Side-chain edits in a nanobody designed against an archaeal orotate phosphoribosyltransferase

The target was an archaeal orotate phosphoribosyltransferase, an enzyme of pyrimidine biosynthesis.

Target sequence: MINPYENSIKNYVSIMLIQIKALKIKDESEDPFTYTSGNKGPIYVDNRKIISYPIFKNVIASFFAHILEFEIKEDITCIIGGETAGMSFAEHLADLLNKIYFYVRKQIKGYGIKSRLVGDLNMLKGKAVLIEDLITDGRSKISFIEGIRDNIECNHTLVVFDREQGGAAKLKKMGVTLHSLTTLKDTLKIGKEHNFFNSETYDYVQEYLQDPKSWSEKRNFEWFD

Starting nanobody: QVQLQESGGGLVQAGGSLRLSCAASGRTFSIYTMGWFRQAPGKEREFVAAVEVDDGRTYNADSVKGRFTISRDNAKNTVSLQMNSLKPEDTAVYYCAANEGEETLRDEWDYWGQGTQVTVSS

The predicted pose of the binder on its target:
């Protein structure tokens, strides 16, 4: 079945992420961001800002509900948020759909807790979906899925934003389908179309995405592997 | 809220070693990254080292590469900084820091400790 809102979802979410400055972009005249690795780059994402925009959160929940209805063939009974950023989105979605809510811890604690899932485990039934605000290279999502699968089948992950750093492919290898409301590629295209930044800035960022190492070396930034 | 408490600071001779520890308490479940910063008198605070909670990847500033080693004990919610081959230039207040964001910048961290003094005498 074709998702009748697919382009509208990408457009709405992409514009909102830029406008609220959850996605930040540097142009060539500005000093780039310095990541924890020491590498430089023109892009930074902090989707935690979304929680302060209640209309945007409501729309995101409706879009996730749409994916559950039209794109996921399995009957989903449990909505599970990743600790901590995914919890607010997952709880909101679960309330909207009247589905069972849990959240999954980042790690097992050493104080007698037998499961990474938090909630009444006697209420587990059917299949679950993982909800998150962002995916990068996918390692945290793989860890969350492993924690969920100790208790319940989970074959889908829904995220607001895909950074497009290989996360979807890693999830697919473990039998998990990634569904994103938008991606970095689409957000940059939409941002340019709506004049949030000019063609020179778009090309500057695209150069980075094509080859971050070359982009850095051309500008005399040291590259760290 | 997350609270960070440093320990292990003190006076040491050049060439010596110190081990700093930072204990995290409170709602620590949301932490993606922990690290160390330092600030010498009259200078800006600078990044020293960081470790990622989930997979243990570490990052070091160039000025301490090969001399300082950051490590983490997930069971105790602690991070340690082993400082070897200390130089007078390493004299500073050392701050523990933690970040909840999945993407982390070196300059923008959510929680900070009170700091511990490290003094390296010549």
């Amino acid at each position: 079945m074709i998702n009748p809102y697919e382009n509208s979802i990408k457009n709405y979410v992409s514009i909102m992420l830029i406008q609220i400055k959850a996605l930040k972009i540097k142009d060539e005249s500005e000093d780039p961001f310095t990541y924890t690795s020491g590498n430089k780059g023109p892009i930074y994402v902090d989707n935690r800002k979304i929680i302060s925009y209640p209309i945007f959160k409501n729309v995101i929940a409706s879009f996730f509900a749409h994916i559950l209805e039209f794109e996921i063939k399995e009957d989903i009974t449990c909505i599970i948020g990743g600790e901590t950023a995914g919890m607010s989105f997952a709880e909101h979605l679960a309330d909207l759909l009247n589905k069972i809510y849990f959240y999954v811890r980042k790690q097992i604690k050493g104080y007698g807790i037998k499961s990474r899932l938090v909630g009444d485990l006697n209420m587990l039934k059917g299949k679950a979906v993982l909800i998150e605000d962002l995916i990068t290279d996918g390692r945290s999502k793989i860890s969350f899925i492993e924690g969920i699968r100790d208790n319940i089948e989970c074959n889908h992950t829904l995220v607001v934003f895909d950074r497009e750093q290989g996360g979807a492919a890693k999830l697919k290898k473990m039998g998990v389908t990634l569904h994103s409301l938008t991606t970095l590629k689409d957000t940059l295209k939409i941002g340019k179309e709506h004049n949030f930044f000019n063609s020179e800035t778009y090309d500057y960022v695209q150069e980075y995405l094509q080859d971050p190492k070359s982009w850095s070396e051309k500008r005399n930034f040291e590259w760290f592997d | 809220q997350v609270q960070l408490q440093e320990s292990g600071g003190g006076l040491v001779q050049a060439g010596g070693s110190l081990r700093l520890s930072c204990a995290a308490s409170g709602r620590t479940f949301s932490i993606y990254t922990m690290g160390w910063f330092r600030q010498a008198p009259g200078k800006e605070r600078e990044f020293v080292a960081a470790v990622e909670v989930d997979d243990g990847r570490t990052y070091n500033a160039d000025s301490v590469k090969g001399r300082f080693t950051i490590s983490r004990d997930n069971a105790k919610n602690t991070v340690s900084l082993q400082m070897n081959s200390l130089k007078p230039e390493d004299t500073a207040v050392y701050y523990c820091a933690a970040n909840e964001g999945e993407e982390t910048l070196r300059d923008e961290w959510d929680y900070w400790g009170q700091g511990t003094q490290v003094t390296v005498s010549s």

The site included the target's Phe33 to Ser37 segment, a strand bearing Tyr44 and Val45, loops around Glu83 and Thr136, and the basic residues Arg48, Lys106, Arg139, Lys141 and Arg163. Residues were numbered sequentially, without an antibody numbering scheme. All structures and binding effects were computed rather than measured. Each mutant was made from, and compared with, the running best, initially the starting nanobody.

F29L changed a CDR1 phenylalanine that lay against the target's Glu83 and Lys109. The mutant was predicted to bind about as well as the running best and was not retained. Leucine rested on the target's Ile108 instead, suggesting that the aromatic ring was dispensable.

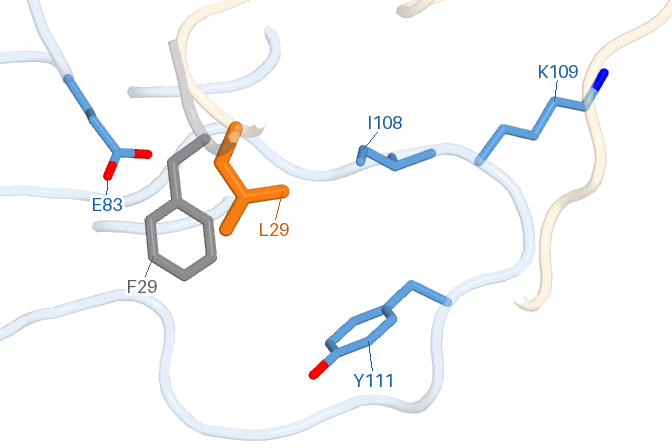
F29L near the target's Glu83, Ile108 and Lys109, with the old side chain gray, the new one orange and target residues blue. Only one of the repeated predictions is pictured each time, with dashes for its possible hydrogen bonds; the description keeps to bonds found in a majority of the models.

In S30N/E103D/D110W, the original Ser30 grazed the target's Thr84 and Lys106, and Asp110 formed a salt bridge with its Arg48. Binder Glu103, in CDR3, lay against the target's Tyr44, hydrogen-bonded to its Val45 backbone and paired with its Arg163. Predicted binding deteriorated sharply. The mutant could not be placed reliably and was discarded. Disturbing both salt bridges was a plausible cause, but the edits were not separated.

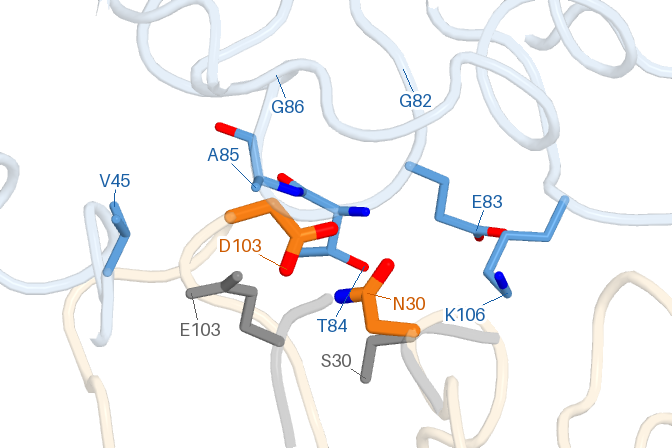
E103D and S30N, overlaid on the earlier pose, with the target's Val45, Glu83, Thr84 and Lys106.

G101A added a methyl group to a CDR3 glycine that only brushed the target's Arg48. The edit was affinity-neutral in the model and was not kept. Alanine made the same marginal contact, so the methyl apparently found room but nothing useful to touch.

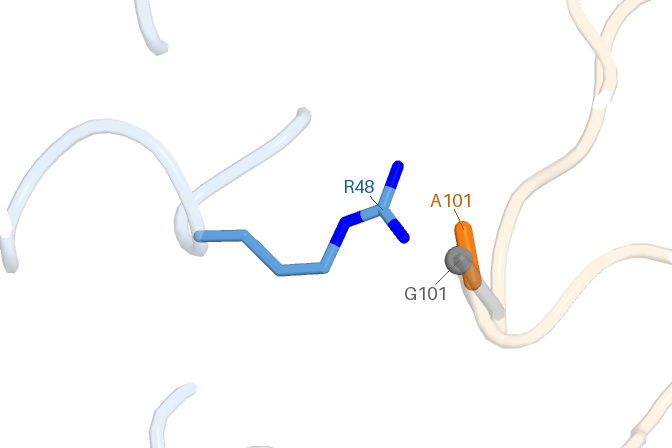
G101A beside the target's Arg48.

T28W/Y32E/E103D combined the shortening of Glu103 with edits to Thr28, which skimmed the target's Lys109, and Tyr32, which leaned on its Lys106. So edited, the binder was expected to bind less strongly, and the running best stood. Trp28 found no stable partner, while Glu32 formed a salt bridge with Lys106. Asp103 kept only the bridge to Arg163. Binder Glu102 lost its packing against the target's Thr36-facing loop residue Thr136, although Thr104 gained a hydrogen bond to the target's Thr36. The added charge pair seemingly did not offset the losses.

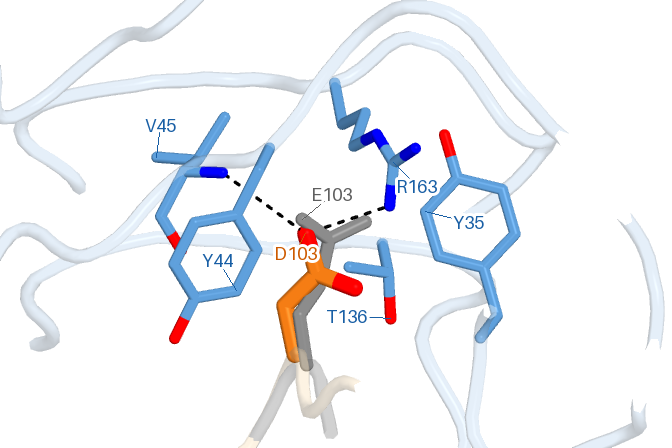
E103D with the target's Tyr44, Val45, Thr136 and Arg163.

R106S truncated a CDR3 arginine that lay across the target's Thr34 and Thr36, pairing backbones with the former and hydrogen-bonding to the backbone of the latter. The prediction was a large loss in affinity. No dependable pose emerged, and the edit was dropped. Serine could in principle have kept the backbone pairing, so the long side chain probably helped hold CDR3 against this strand.

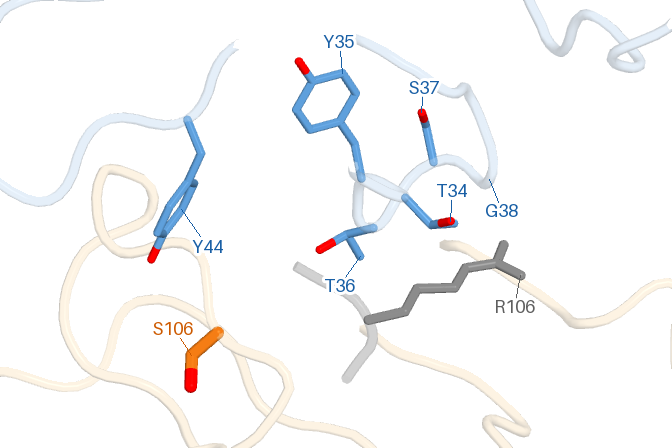
R106S, overlaid on the earlier pose, with the target's Thr34 to Gly38.

T104Y replaced a CDR3 threonine whose backbone hydrogen-bonded to the target's Thr36. Bearing this substitution, the binder was modelled to bind less strongly, and it was set aside. Tyrosine touched Thr36 without those bonds, and binder Glu102 came near the target's like-charged Asp137. The bulky ring may have pushed the loop out of alignment.

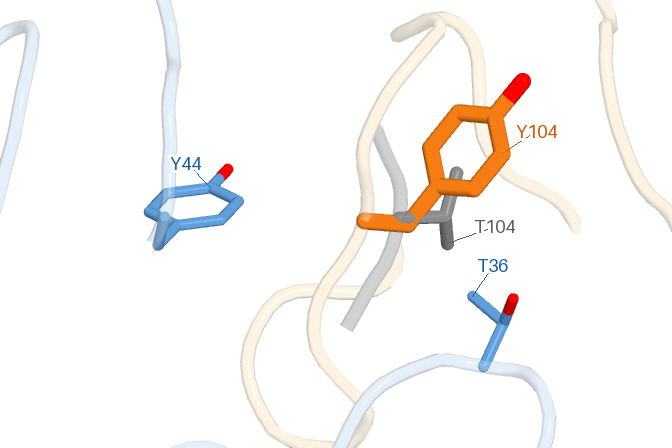
T104Y with the target's Thr36 and Tyr44.

T28N/F29L/Y59S altered Thr28 and Phe29, both near the target's Lys109, and CDR2 Tyr59, which rested on its Thr36 and Ser37. This mutant was predicted to bind more avidly and became the running best. The Asn28 backbone hydrogen-bonded to the target's Thr84, Leu29 sat loosely by Glu83 and Lys109, and binder Ser30 gained a bond to the Glu83 backbone. Ser59 bonded to the Thr36 backbone while still touching Ser37. Smaller or polar residues may have allowed a closer approach to these polar loops. F29L alone had been neutral, but no single edit could be credited.

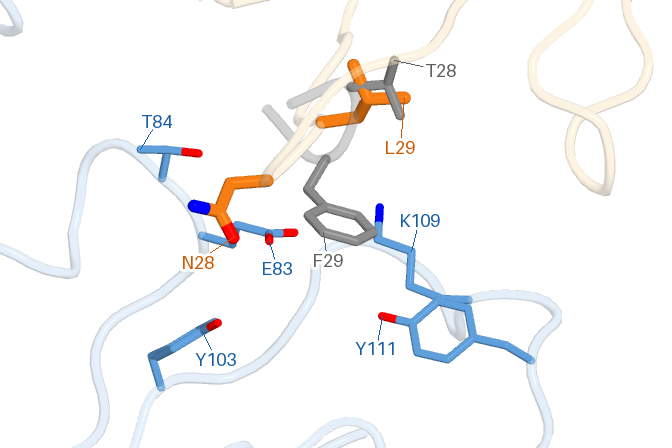
F29L and T28N with the target's Glu83, Thr84, Tyr103 and Lys109.

L105F enlarged a CDR3 leucine nestled among the target's Phe33, Tyr35 and Tyr44. Computed binding deteriorated severely. The complex could not be modelled with confidence, and leucine was kept. Despite its aromatic lining, the pocket probably lacked room for a rigid ring.

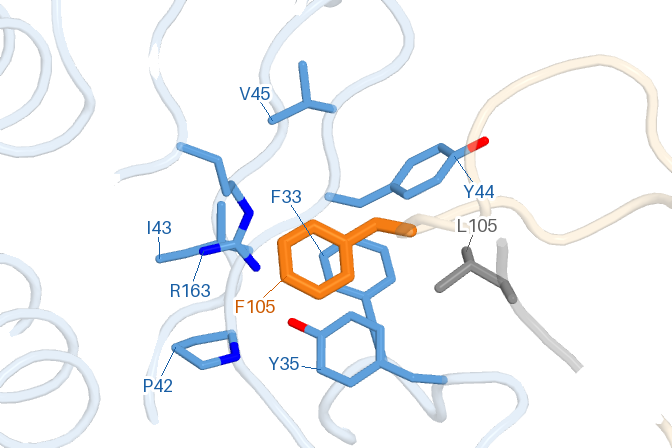
L105F, overlaid on the earlier pose, with the target's Phe33, Tyr35 and Tyr44.

E102D shortened a CDR3 glutamate that lay against the target's Thr136, hydrogen-bonded to Thr136 and Ser140, and paired with Lys141, despite the nearby acidic Glu132. The edit was predicted to reduce affinity and was not adopted. Aspartate retained only the Lys141 salt bridge, suggesting that glutamate's extra methylene was needed to reach the hydroxyl groups.

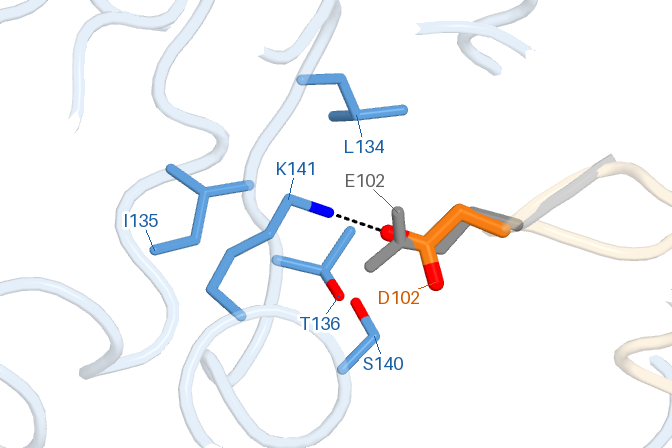
E102D with the target's Thr136, Ser140 and Lys141.

E103N put a shorter, neutral amide in place of the glutamate that engaged the target's Tyr44, Val45 and Arg163. This binder was expected to bind less strongly, leaving the running best unchanged. Asparagine kept only the Tyr44 contact, and neighboring Glu102 lost its packing against the target's Thr136. Reduced charge and reach could both have contributed.

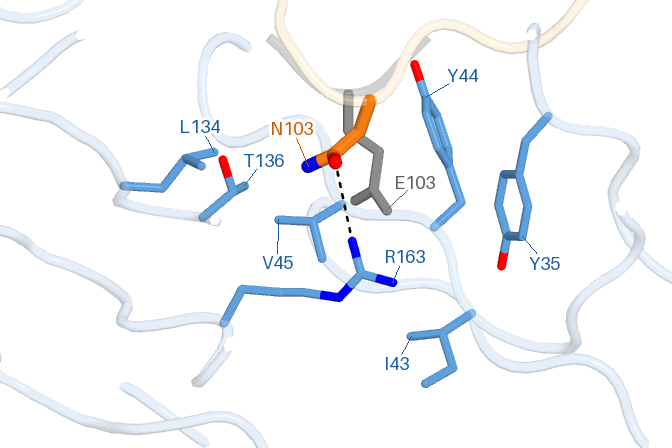
E103N with the target's Tyr44, Val45, Thr136 and Arg163.

N28P/L29Y/T33K changed Asn28, whose backbone bonded to the target's Thr84, Leu29, loosely placed by its Glu83 and Lys109, and binder Thr33, which grazed the target's Thr36. The model indicated a large loss in affinity. With no credible pose, the mutant was abandoned. Proline's missing backbone NH or crowding by the larger residues might have been responsible, but their effects could not be separated.

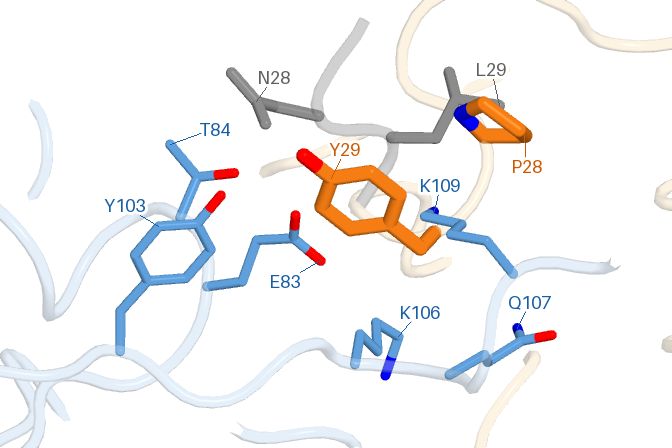
L29Y and N28P, overlaid on the earlier pose, with the target's Glu83, Thr84 and Lys109.

N28A/E100M/E103I placed nonpolar residues at Asn28, next to the target's Thr84, at Glu100, which brushed its Arg48, and at Glu103, the partner of its Arg163. With these substitutions, predicted binding was far weaker. The mutant had no reliable placement and was not retained. Removing acids that faced arginines was a plausible, though unisolated, cause.

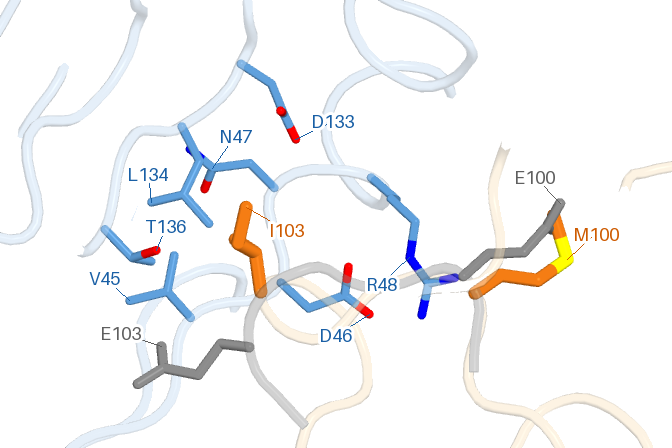
E103I and E100M, overlaid on the earlier pose, with the target's Val45, Arg48 and Thr136.

L29Q/D54E/L105Y edited Leu29, which skirted the target's Glu83 and Lys109, CDR2 Asp54, which paired with its Lys106, and Leu105 in the aromatic pocket. The mutant was predicted to bind much less avidly and was discarded. Its pose remained uncertain. The result resembled that of L105F and was consistent with an overfilled pocket, although the other edits may have contributed.

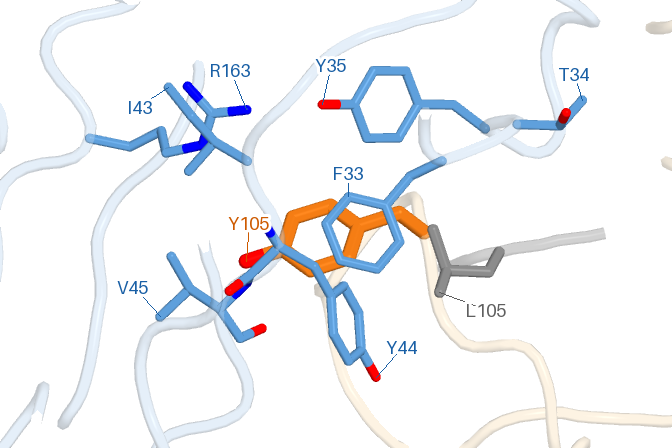
L105Y, overlaid on the earlier pose, with the target's Phe33, Tyr35 and Tyr44.

E52A/R57K/E103L changed Glu52, in slight contact with the target's Thr36, Arg57, close to its like-charged Arg139, and Glu103, paired with its Arg163. Modelled binding deteriorated greatly. No convincing complex was obtained, and the edits were dropped. Leucine could supply neither the salt bridge nor the hydrogen bond of Glu103, a likely factor that was not tested apart from the CDR2 edits.

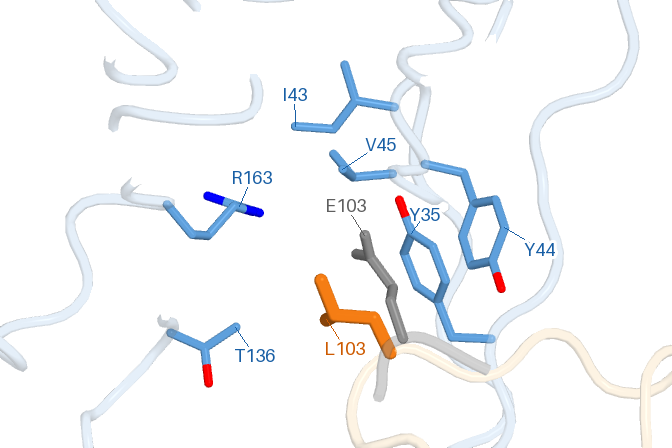
E103L with the target's Tyr44, Val45 and Arg163.

T104S removed a methyl group from the threonine that paired backbones with the target's Thr36. The edit was computed to be affinity-neutral and was not carried forward. Serine preserved the pairing and lay against Thr36, while binder Asn28 gained a hydrogen bond to the target's Tyr103. Together with T104Y, this suggested that position 104 mainly needed to stay small enough for backbone bonding.

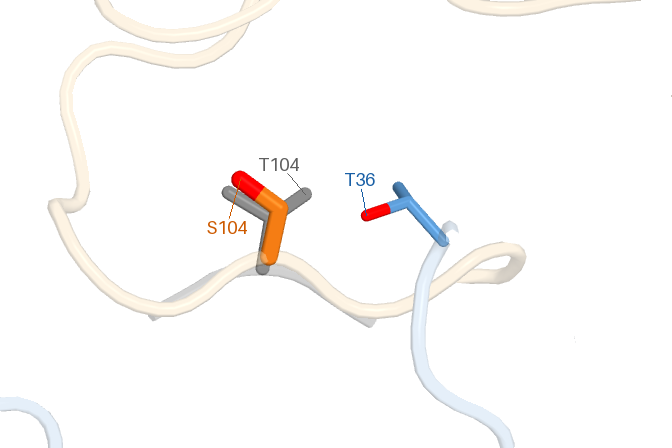
T104S beside the target's Thr36.

E103D, now made alone, shortened the glutamate that contacted the target's Tyr44, Val45 and Arg163. The binder was expected to bind less strongly, and glutamate was kept. Aspartate retained all of these contacts, so they did not explain the result. Nearby, binder Arg106 lost its bond to the target's Thr36 backbone, while binder Thr104 gained a bond to Thr36. CDR3 may have shifted to let the shorter acid reach its partners.

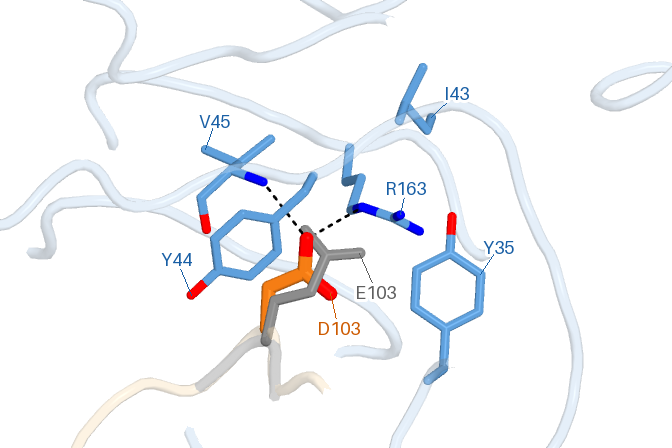
E103D with the target's Tyr44, Val45 and Arg163.

S30G removed a CDR1 side chain that touched the target's Glu83 and hydrogen-bonded to the backbones of Glu83 and Thr84. The prediction was a gain in affinity, and the mutant became the running best. Gly30 bonded to Thr84 through its own backbone, while binder Asn28 gained hydrogen bonds to the target's Glu83 and Tyr103 and contact with its Met87. Glycine's small size and flexibility probably let CDR1 settle more closely.

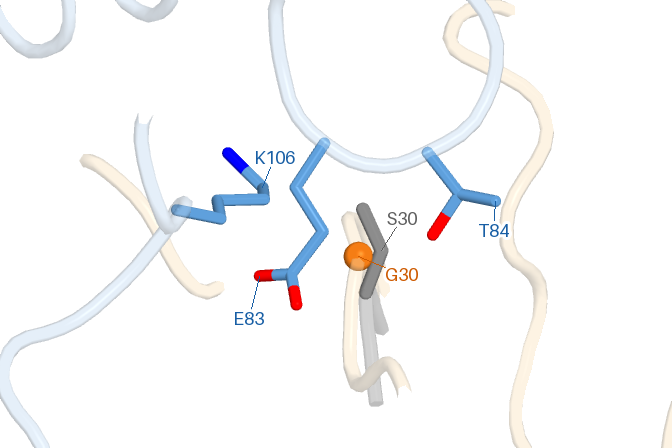
S30G with the target's Glu83, Thr84 and Lys106.

The best design overall carried T28N/F29L/S30G/Y59S. Its interface was modelled with confidence, and it was predicted to bind far better than the starting nanobody.

Final sequence: QVQLQESGGGLVQAGGSLRLSCAASGRNLGIYTMGWFRQAPGKEREFVAAVEVDDGRTSNADSVKGRFTISRDNAKNTVSLQMNSLKPEDTAVYYCAANEGEETLRDEWDYWGQGTQVTVSS

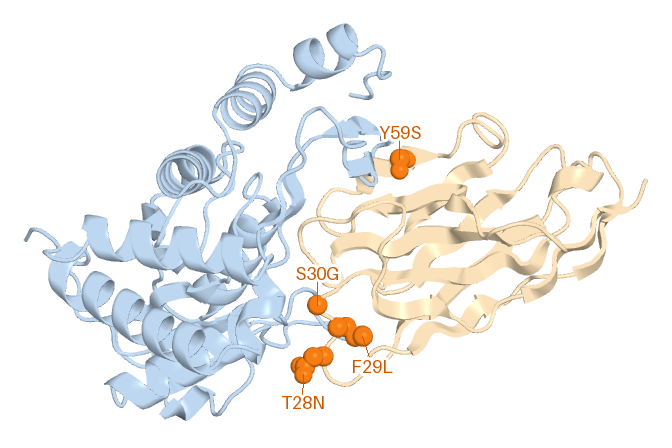
The final complex, with the target pale blue, the binder pale orange and side chains that differ from the start as orange spheres.

The predictions favored an interface carried by binder positions 102 to 106. Glutamate was preferred at 102, reaching the target's Thr136, Ser140 and Lys141, and at 103, engaging its Val45 backbone and Arg163. Position 104 suited threonine or serine, leucine at 105 fitted the target's aromatic pocket, and arginine at 106 lay along its Thr34 and Thr36. Binder Asp54 and Asp110 paired with the target's Lys106 and Arg48, though neither was edited alone. Gains came outside CDR3, from glycine at 30 and from the combination of asparagine at 28, leucine at 29 and serine at 59. The predictions disfavored shortening either glutamate, removing the charge at 103, placing aromatic rings at 104 or 105, and truncating the arginine at 106.